Student: The target is an XRE family transcriptional regulator from Alphaproteobacteria.

Target sequence: MDEVEERRHVVLRNLAVHAGAARGRLRLSLDAAARLACLAPEVLAAIENGSDCASSLTVATHLALFLGLTELGLPRPRPAGME

Starting binder: MSEKEKRREAIDRAFDIIEDLLRLLDKTKGRPKLRARIYKLFLIYADYLDKGMVLEIPEEYGREFERLRREANN

Co-folded model of the target and the binder:
């Protein structure tokens, strides 16, 4: 698996967890948020419910930016015994 | 250093920069000219990552990132 592709899926999973709540904090309907983010509403719905695996990294990171997320969900290396 | 390791490090750095740019946007509300520069650089890095061209990112964008980071913390 390509390393960029692996991280794209991580970012999409992070959006599935956080995007709906972030949109709610902005008080935007699905349709309004999709229009402002230049996405089809069905694509945004698929991202929010975790069923989207096709959106490009540009689309995913741009949506994270639009929704005001400050993290993409990428793991940091940690030695197992540090906790 | 192998080309595979160089590519992985470039990917890691590009994603680190993207995440830092997201945080800089959160810190720069009310500074529209600075936010426009941050946003432009964000799109540049995202595009290079999508194309798989992480080893071909011009060094000037790394320098612009450092300038933006300093200005945002001003």
């Amino acid at each position: 698996m390509d390393e960029v592709e692996e991280r794209r899926h991580v970012v999409l999973r992070n959006l599935a967890v956080h995007a709906g709540a972030a949109r709610g904090r902005l008080r935007l309907s699905l349709d309004a948020a999709a229009r402002l983010a230049c996405l089809a509403p069905e694509v945004l719905a698929a991202i929010e419910n975790g069923s989207d695996c096709a959106s490009s990294l540009t689309v995913a990171t741009h949506l994270a930016l639009f929704l005001g997320l400050t993290e993409l969900g990428l793991p940091r290396p940690r030695p197992a015994g540090m906790e | 250093m192998s080309e595979k390791e160089k590519r992985r490090e470039a990917i890691d750095r590009a994603f680190d920069i993207i995440e830092d740019l997201l945080r800089l946007l959160d810190k720069t509300k009310g500074r529209p000219k600075l936010r426009a520069r941050i946003y432009k650089l964000f799109l540049i890095y995202a595009d290079y990552l999508d194309k798989g061209m992480v080893l071909e990112i011009p060094e000037e964008y790394g320098r612009e990132f450092e300038r933006l980071r300093r200005e945002a913390n001003n």

All structures and effects on binding here are computed, not measured. What does A46E do in the binder's second helix?

Tutor: It is predicted to strengthen binding. Ala46 only grazes target Thr58 and Thr61, whereas the longer glutamate rests against both and hydrogen-bonds to target Thr61 and His62. That reach probably helps, and the change is kept.

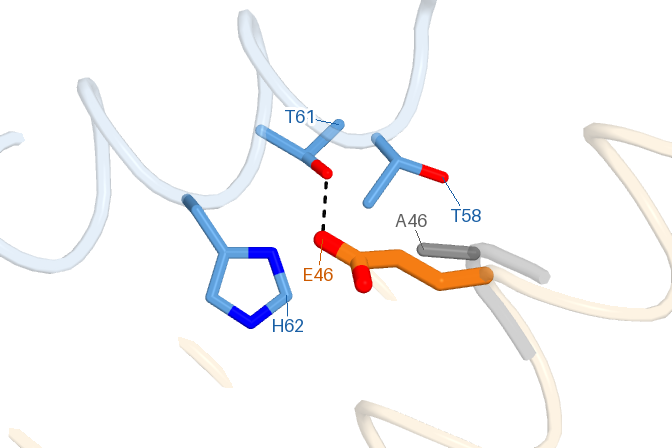
A46E beside target Thr58, Thr61 and His62, with the old side chain gray, the new one orange and target residues blue. These views use one predicted model apiece and draw its polar contacts as dashes; the description keeps to bonds found in a majority of the models.

Student: What about E19F in the first helix with Y39K in the second?

Tutor: Predicted binding is far weaker, with no reliable placement of the binder. Glu19 had hydrogen-bonded to the target's Leu72 backbone and paired with its Arg76, which phenylalanine's side chain cannot do. Tyr39 had rested on target Leu65. Either change could be responsible.

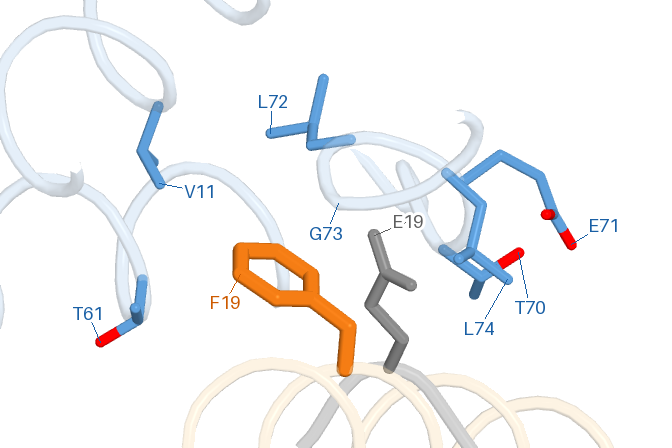
E19F near target Thr70, Glu71 and Leu72.

Student: And I18L with E19Q, both in the first helix?

Tutor: Computed binding goes up, so both join the best design so far. Leu18 settles against target Leu72, which isoleucine hardly reached. Gln19 gives up the salt bridge to target Arg76 but hydrogen-bonds to the target backbone at Thr70 as well as Leu72. An amide can both donate and accept hydrogen bonds, which may suit this loop, though neither change is tested alone.

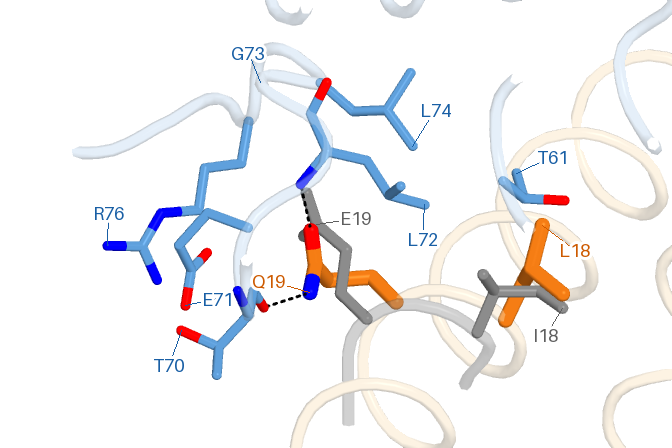
I18L and E19Q with target Thr70, Leu72 and Arg76.

Student: How does I11K, in the first helix, fare with Y39E?

Tutor: The pair comes out far behind in the prediction, and no dependable complex emerges. Ile11 had lain against target Val4 and Arg7, and Tyr39 against target Leu65, with a hydrogen bond to His62. Charges may be poorly suited to these largely nonpolar contacts.

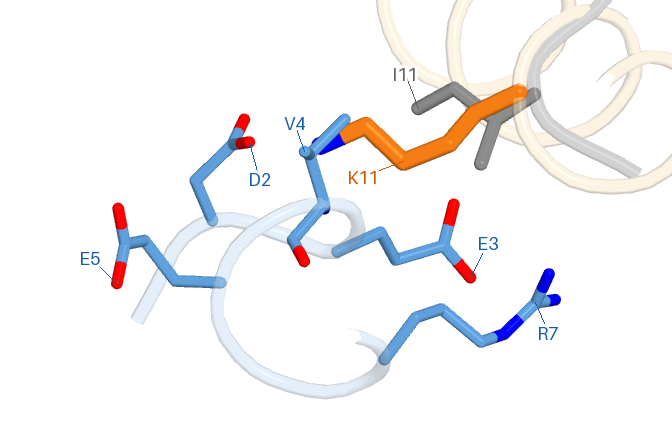
I11K laid onto the earlier design's pose, near target Glu3, Val4 and Arg7.

Student: What happens with F42A and E46A in the second helix?

Tutor: Predicted binding is stronger, and both are carried forward. Ala42 largely loses phenylalanine's contact with target Thr61. Ala46 sheds glutamate's hydrogen bonds and sits against target Leu57 and Thr58. Meanwhile binder Leu43 gains target Thr61 and Leu65, so less bulk may let the helix seat differently. Since glutamate beat alanine while Phe42 was present, the preference at 46 may depend on its neighbor.

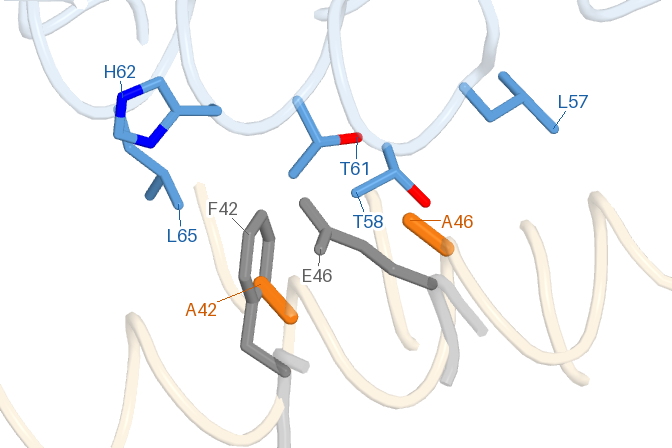
F42A and E46A with target Leu57, Thr58, Thr61 and Leu65.

Student: What of L43Y with A46Q, on that same helix?

Tutor: Computed binding drops sharply, leaving the binder's position uncertain. Leu43 had fitted against target Thr61, His62 and Leu65, and Ala46 against target Leu57 and Thr58. Enlarging both may crowd that target helix.

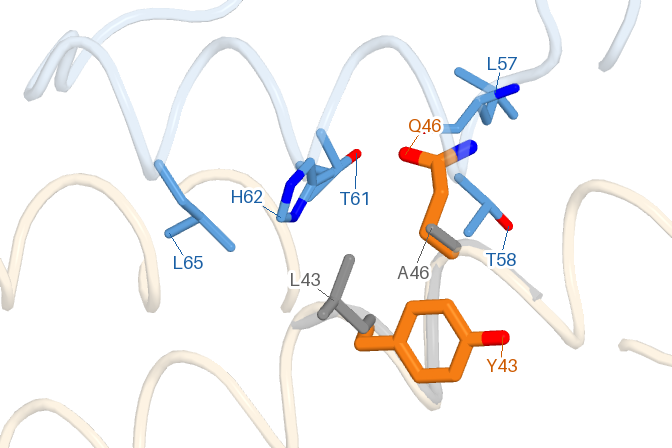
L43Y and A46Q laid onto the earlier design's pose, with target Thr58, Thr61 and His62.

Student: And D26Y, toward the end of the first helix?

Tutor: Predicted binding is essentially unchanged, so Asp26 stays. Either side chain leans on target Thr70, and the ring finds no additional partner.

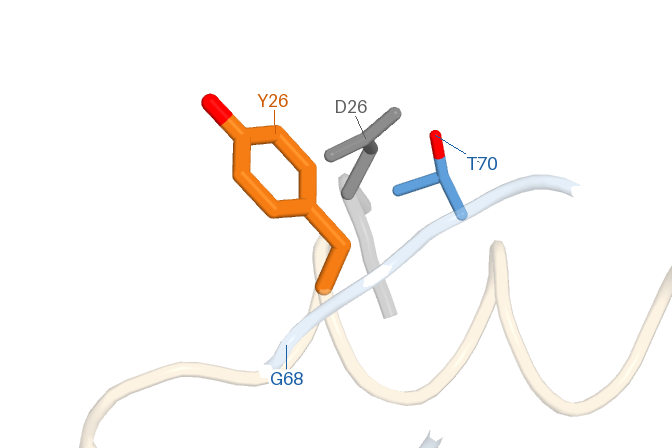
D26Y beside target Gly68 and Thr70.

Student: What does the round with F15W and L22Y, in the first helix, give?

Tutor: It is computed to be strongly unfavorable. Trp15 loses phenylalanine's contacts with target Val4 and Leu57, reaching Val11 and Pro75 instead. Tyr22 hydrogen-bonds to the target backbone at Leu69 and Thr70 but loses Leu72, as does binder Leu18. The larger rings make new contacts, apparently at the expense of a better fit.

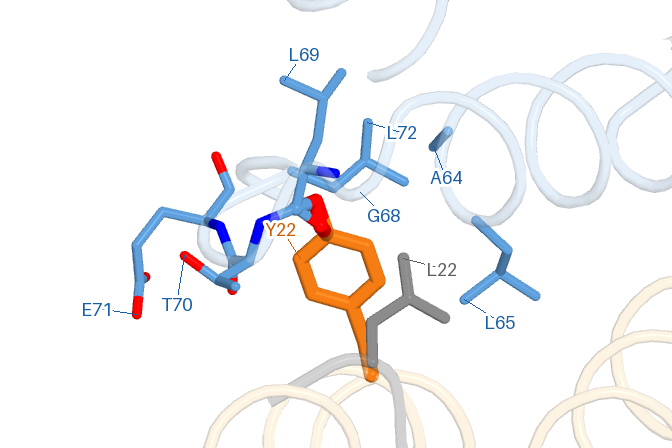
L22Y among target Leu65, Leu69, Thr70 and Leu72.

Student: How about Q19F with L43F?

Tutor: Together they are predicted to weaken binding. Phe19 reaches target Val11, Gly73 and Arg76 but forfeits glutamine's hydrogen bonds to the loop backbone. Phe43 retains leucine's partners and adds target Thr58. That makes position 19 the likelier cause, without isolating it.

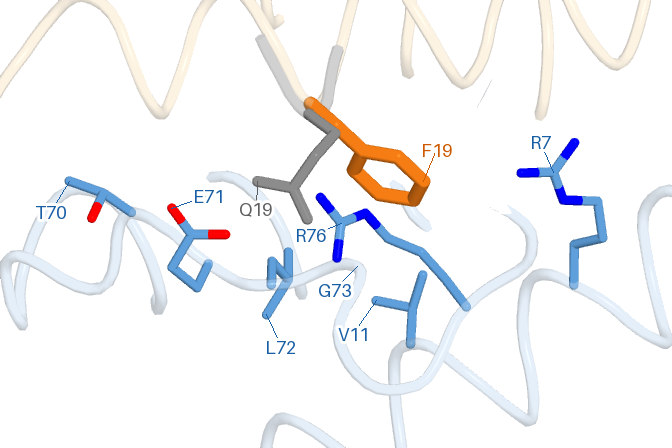
Q19F with target Val11, Leu72, Gly73 and Arg76.

Student: What does Y39S do?

Tutor: Computed binding holds level, and Tyr39 remains. Serine still touches target Leu65, though without tyrosine's hydrogen bond to its backbone. Neither that bond nor the ring seems essential here.

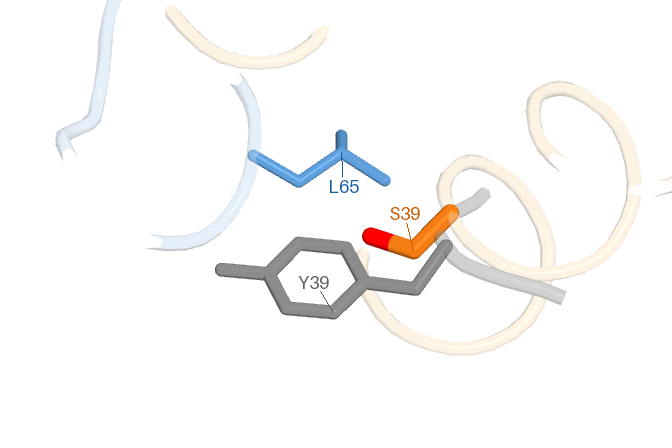
Y39S beside target Leu65.

Student: And R23S, in the first helix, with L43Q?

Tutor: That variant falls far behind in the prediction. Ser23 loses arginine's salt bridge to target Glu71. Gln43 hydrogen-bonds to the target backbone at Thr58 and His62 but gives up leucine's packing on Thr61, His62 and Leu65. The new bonds apparently cannot offset the combined losses.

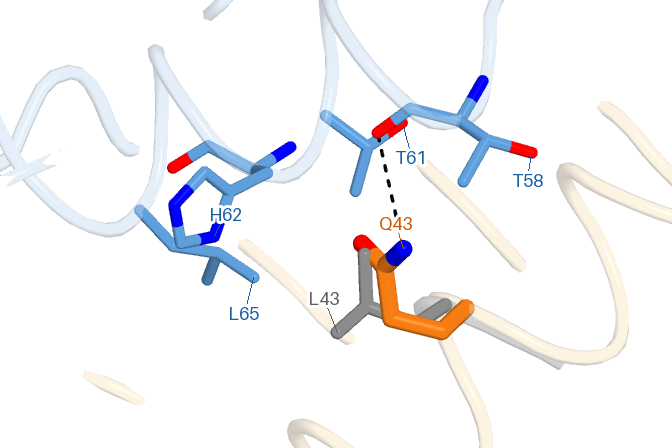
L43Q with target Thr58, Thr61, His62 and Leu65.

Student: What about Q19W alone?

Tutor: Computed binding goes down. Tryptophan lies against target Leu72, but the backbone hydrogen bonds disappear, and binder Phe15 and Leu18 lose target Leu74 and Leu72, respectively. The Phe19 variant shows those same losses, suggesting that a ring here disturbs the fit along the loop.

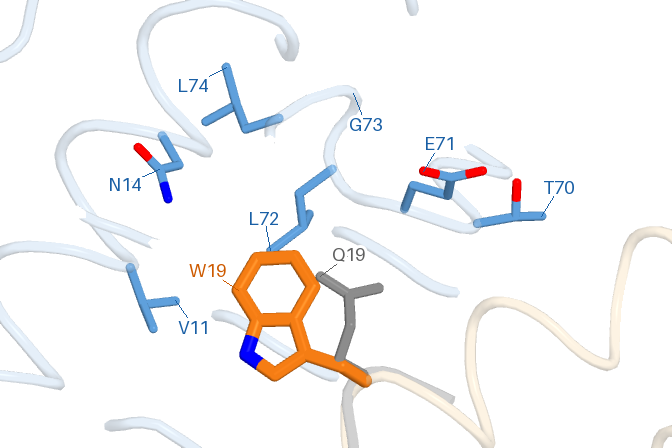
Q19W near target Thr70, Leu72 and Leu74.

Student: How do L18K and D26N fare?

Tutor: They are predicted to weaken binding greatly. Lys18 leaves target Leu72 to hydrogen-bond with target Thr61, and binder Phe15 and Leu22 also lose nonpolar contacts. Asn26 stays on target Thr70 and adds a hydrogen bond. The charge at 18 is therefore the more plausible culprit.

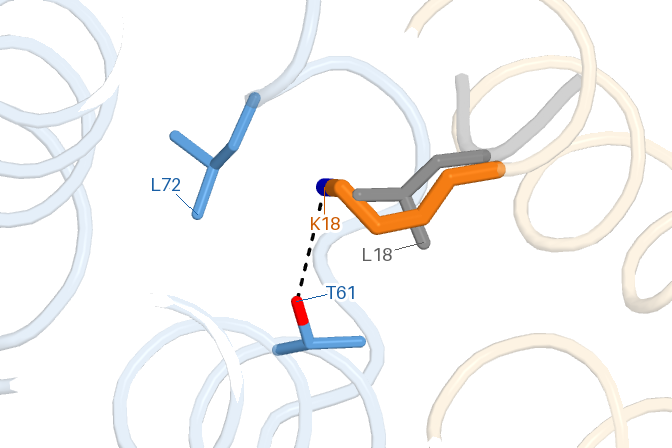
L18K with target Thr61 and Leu72.

Student: What happens with D50L in the second helix?

Tutor: Predicted binding is much weaker, and the model finds no convincing arrangement. Asp50 had hydrogen-bonded to the backbone of target Leu57 and Thr58 and to the Thr58 side chain. A carboxylate suits the exposed backbone amides at the start of a helix, and leucine cannot bond to them, which probably explains the drop.

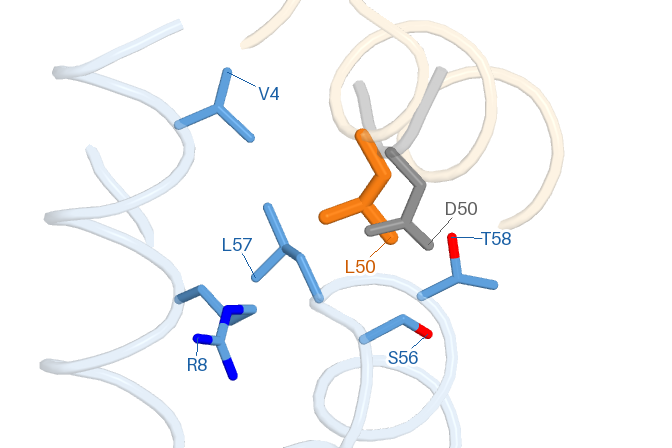
D50L near target Ser56, Leu57 and Thr58.

Student: And its neighbor's change, L49K, with D50A?

Tutor: This is computed to be highly unfavorable too, again without a trustworthy placement. Alanine cannot make aspartate's side-chain hydrogen bonds, and lysine puts a charge where Leu49 met target Leu57. Losing Asp50 might be enough, so the cost at 49 is unknown.

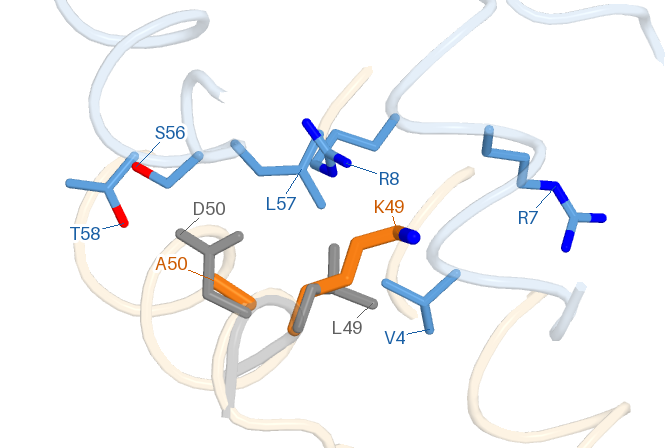
L49K and D50A laid onto the earlier design's pose, with target Ser56, Leu57 and Thr58.

Student: What does F15P do?

Tutor: Computed binding falls steeply. Phe15 had spanned target Val4, Arg7, Leu57 and Leu74, while proline retains only Arg7. Binder Asp12 also loses its salt bridge to that arginine. Besides removing the ring, proline may distort the first helix.

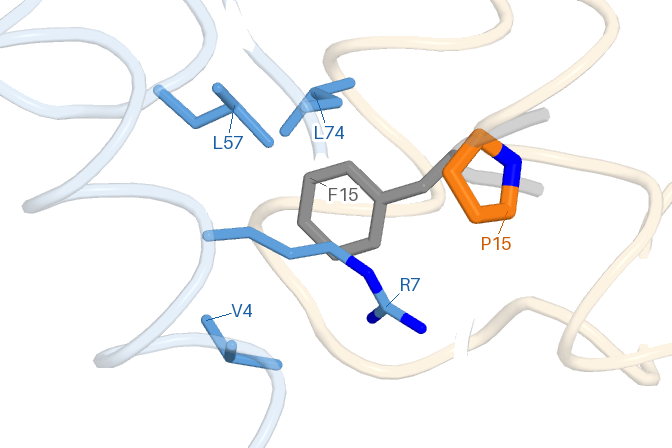
F15P among target Val4, Arg7, Leu57 and Leu74.

Student: How about I11T with L25A, both in the first helix?

Tutor: The prediction is about even, and neither is kept. Thr11 only brushes target Glu3 and Val4, where isoleucine sat snugly, and position 25 hardly reaches target Leu65 either way. Both positions seem peripheral.

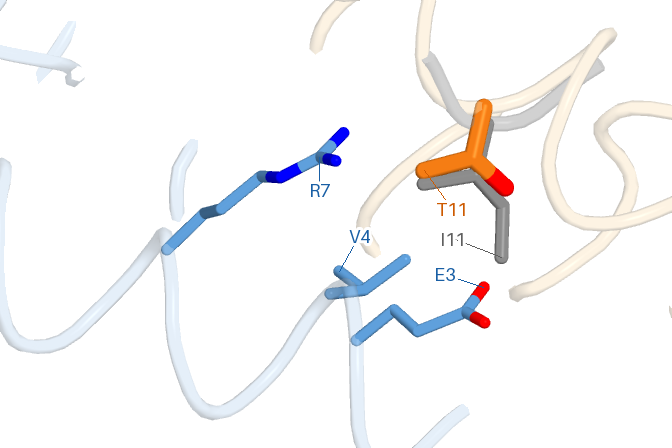
I11T beside target Glu3, Val4 and Arg7.

Student: Which design is best overall?

Tutor: The one from round five, carrying I18L, E19Q and F42A, with position 46 back to alanine. Its predicted binding is far stronger than the start's, and its interface is modelled with confidence.

Final sequence: MSEKEKRREAIDRAFDILQDLLRLLDKTKGRPKLRARIYKLALIYADYLDKGMVLEIPEEYGREFERLRREANN

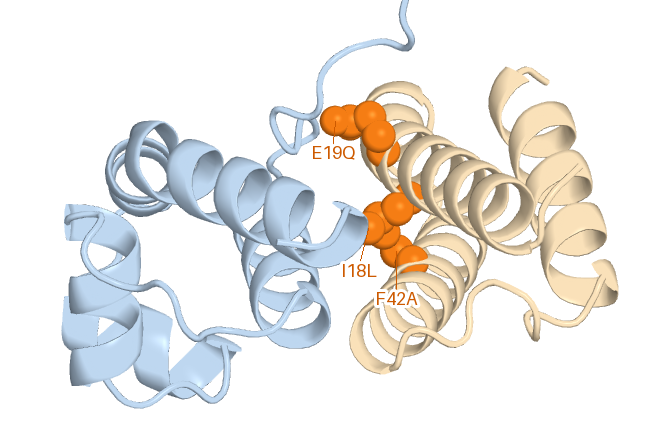
The final complex, with the target pale blue, the binder pale orange and side chains that differ from the start as orange spheres.

Student: So what does this target want from a binder?

Tutor: On the binder's first helix, the predictions favor Phe15 bridging target Val4, Leu57 and Leu74, leucines at 18 and 22 against target Leu72, and an amide at 19 bonding to the loop backbone. Binder Asp12 and Arg23 supply opposite charges to target Arg7 and Glu71.

On the second helix, they favor Asp50 hydrogen-bonding to target Leu57 and Thr58, leucines at 43 and 49 along that target helix, and small side chains at 42 and 46 together. Binder positions 11, 25, 26 and 39 tolerate some substitutions.

They disfavor proline at 15, aromatic rings at 19 and nonpolar replacements for Asp50. Judging only from paired changes, they also argue against extra bulk at 15, 22 and 43, a polar side chain at 43, and charges at 11, 18 or 39.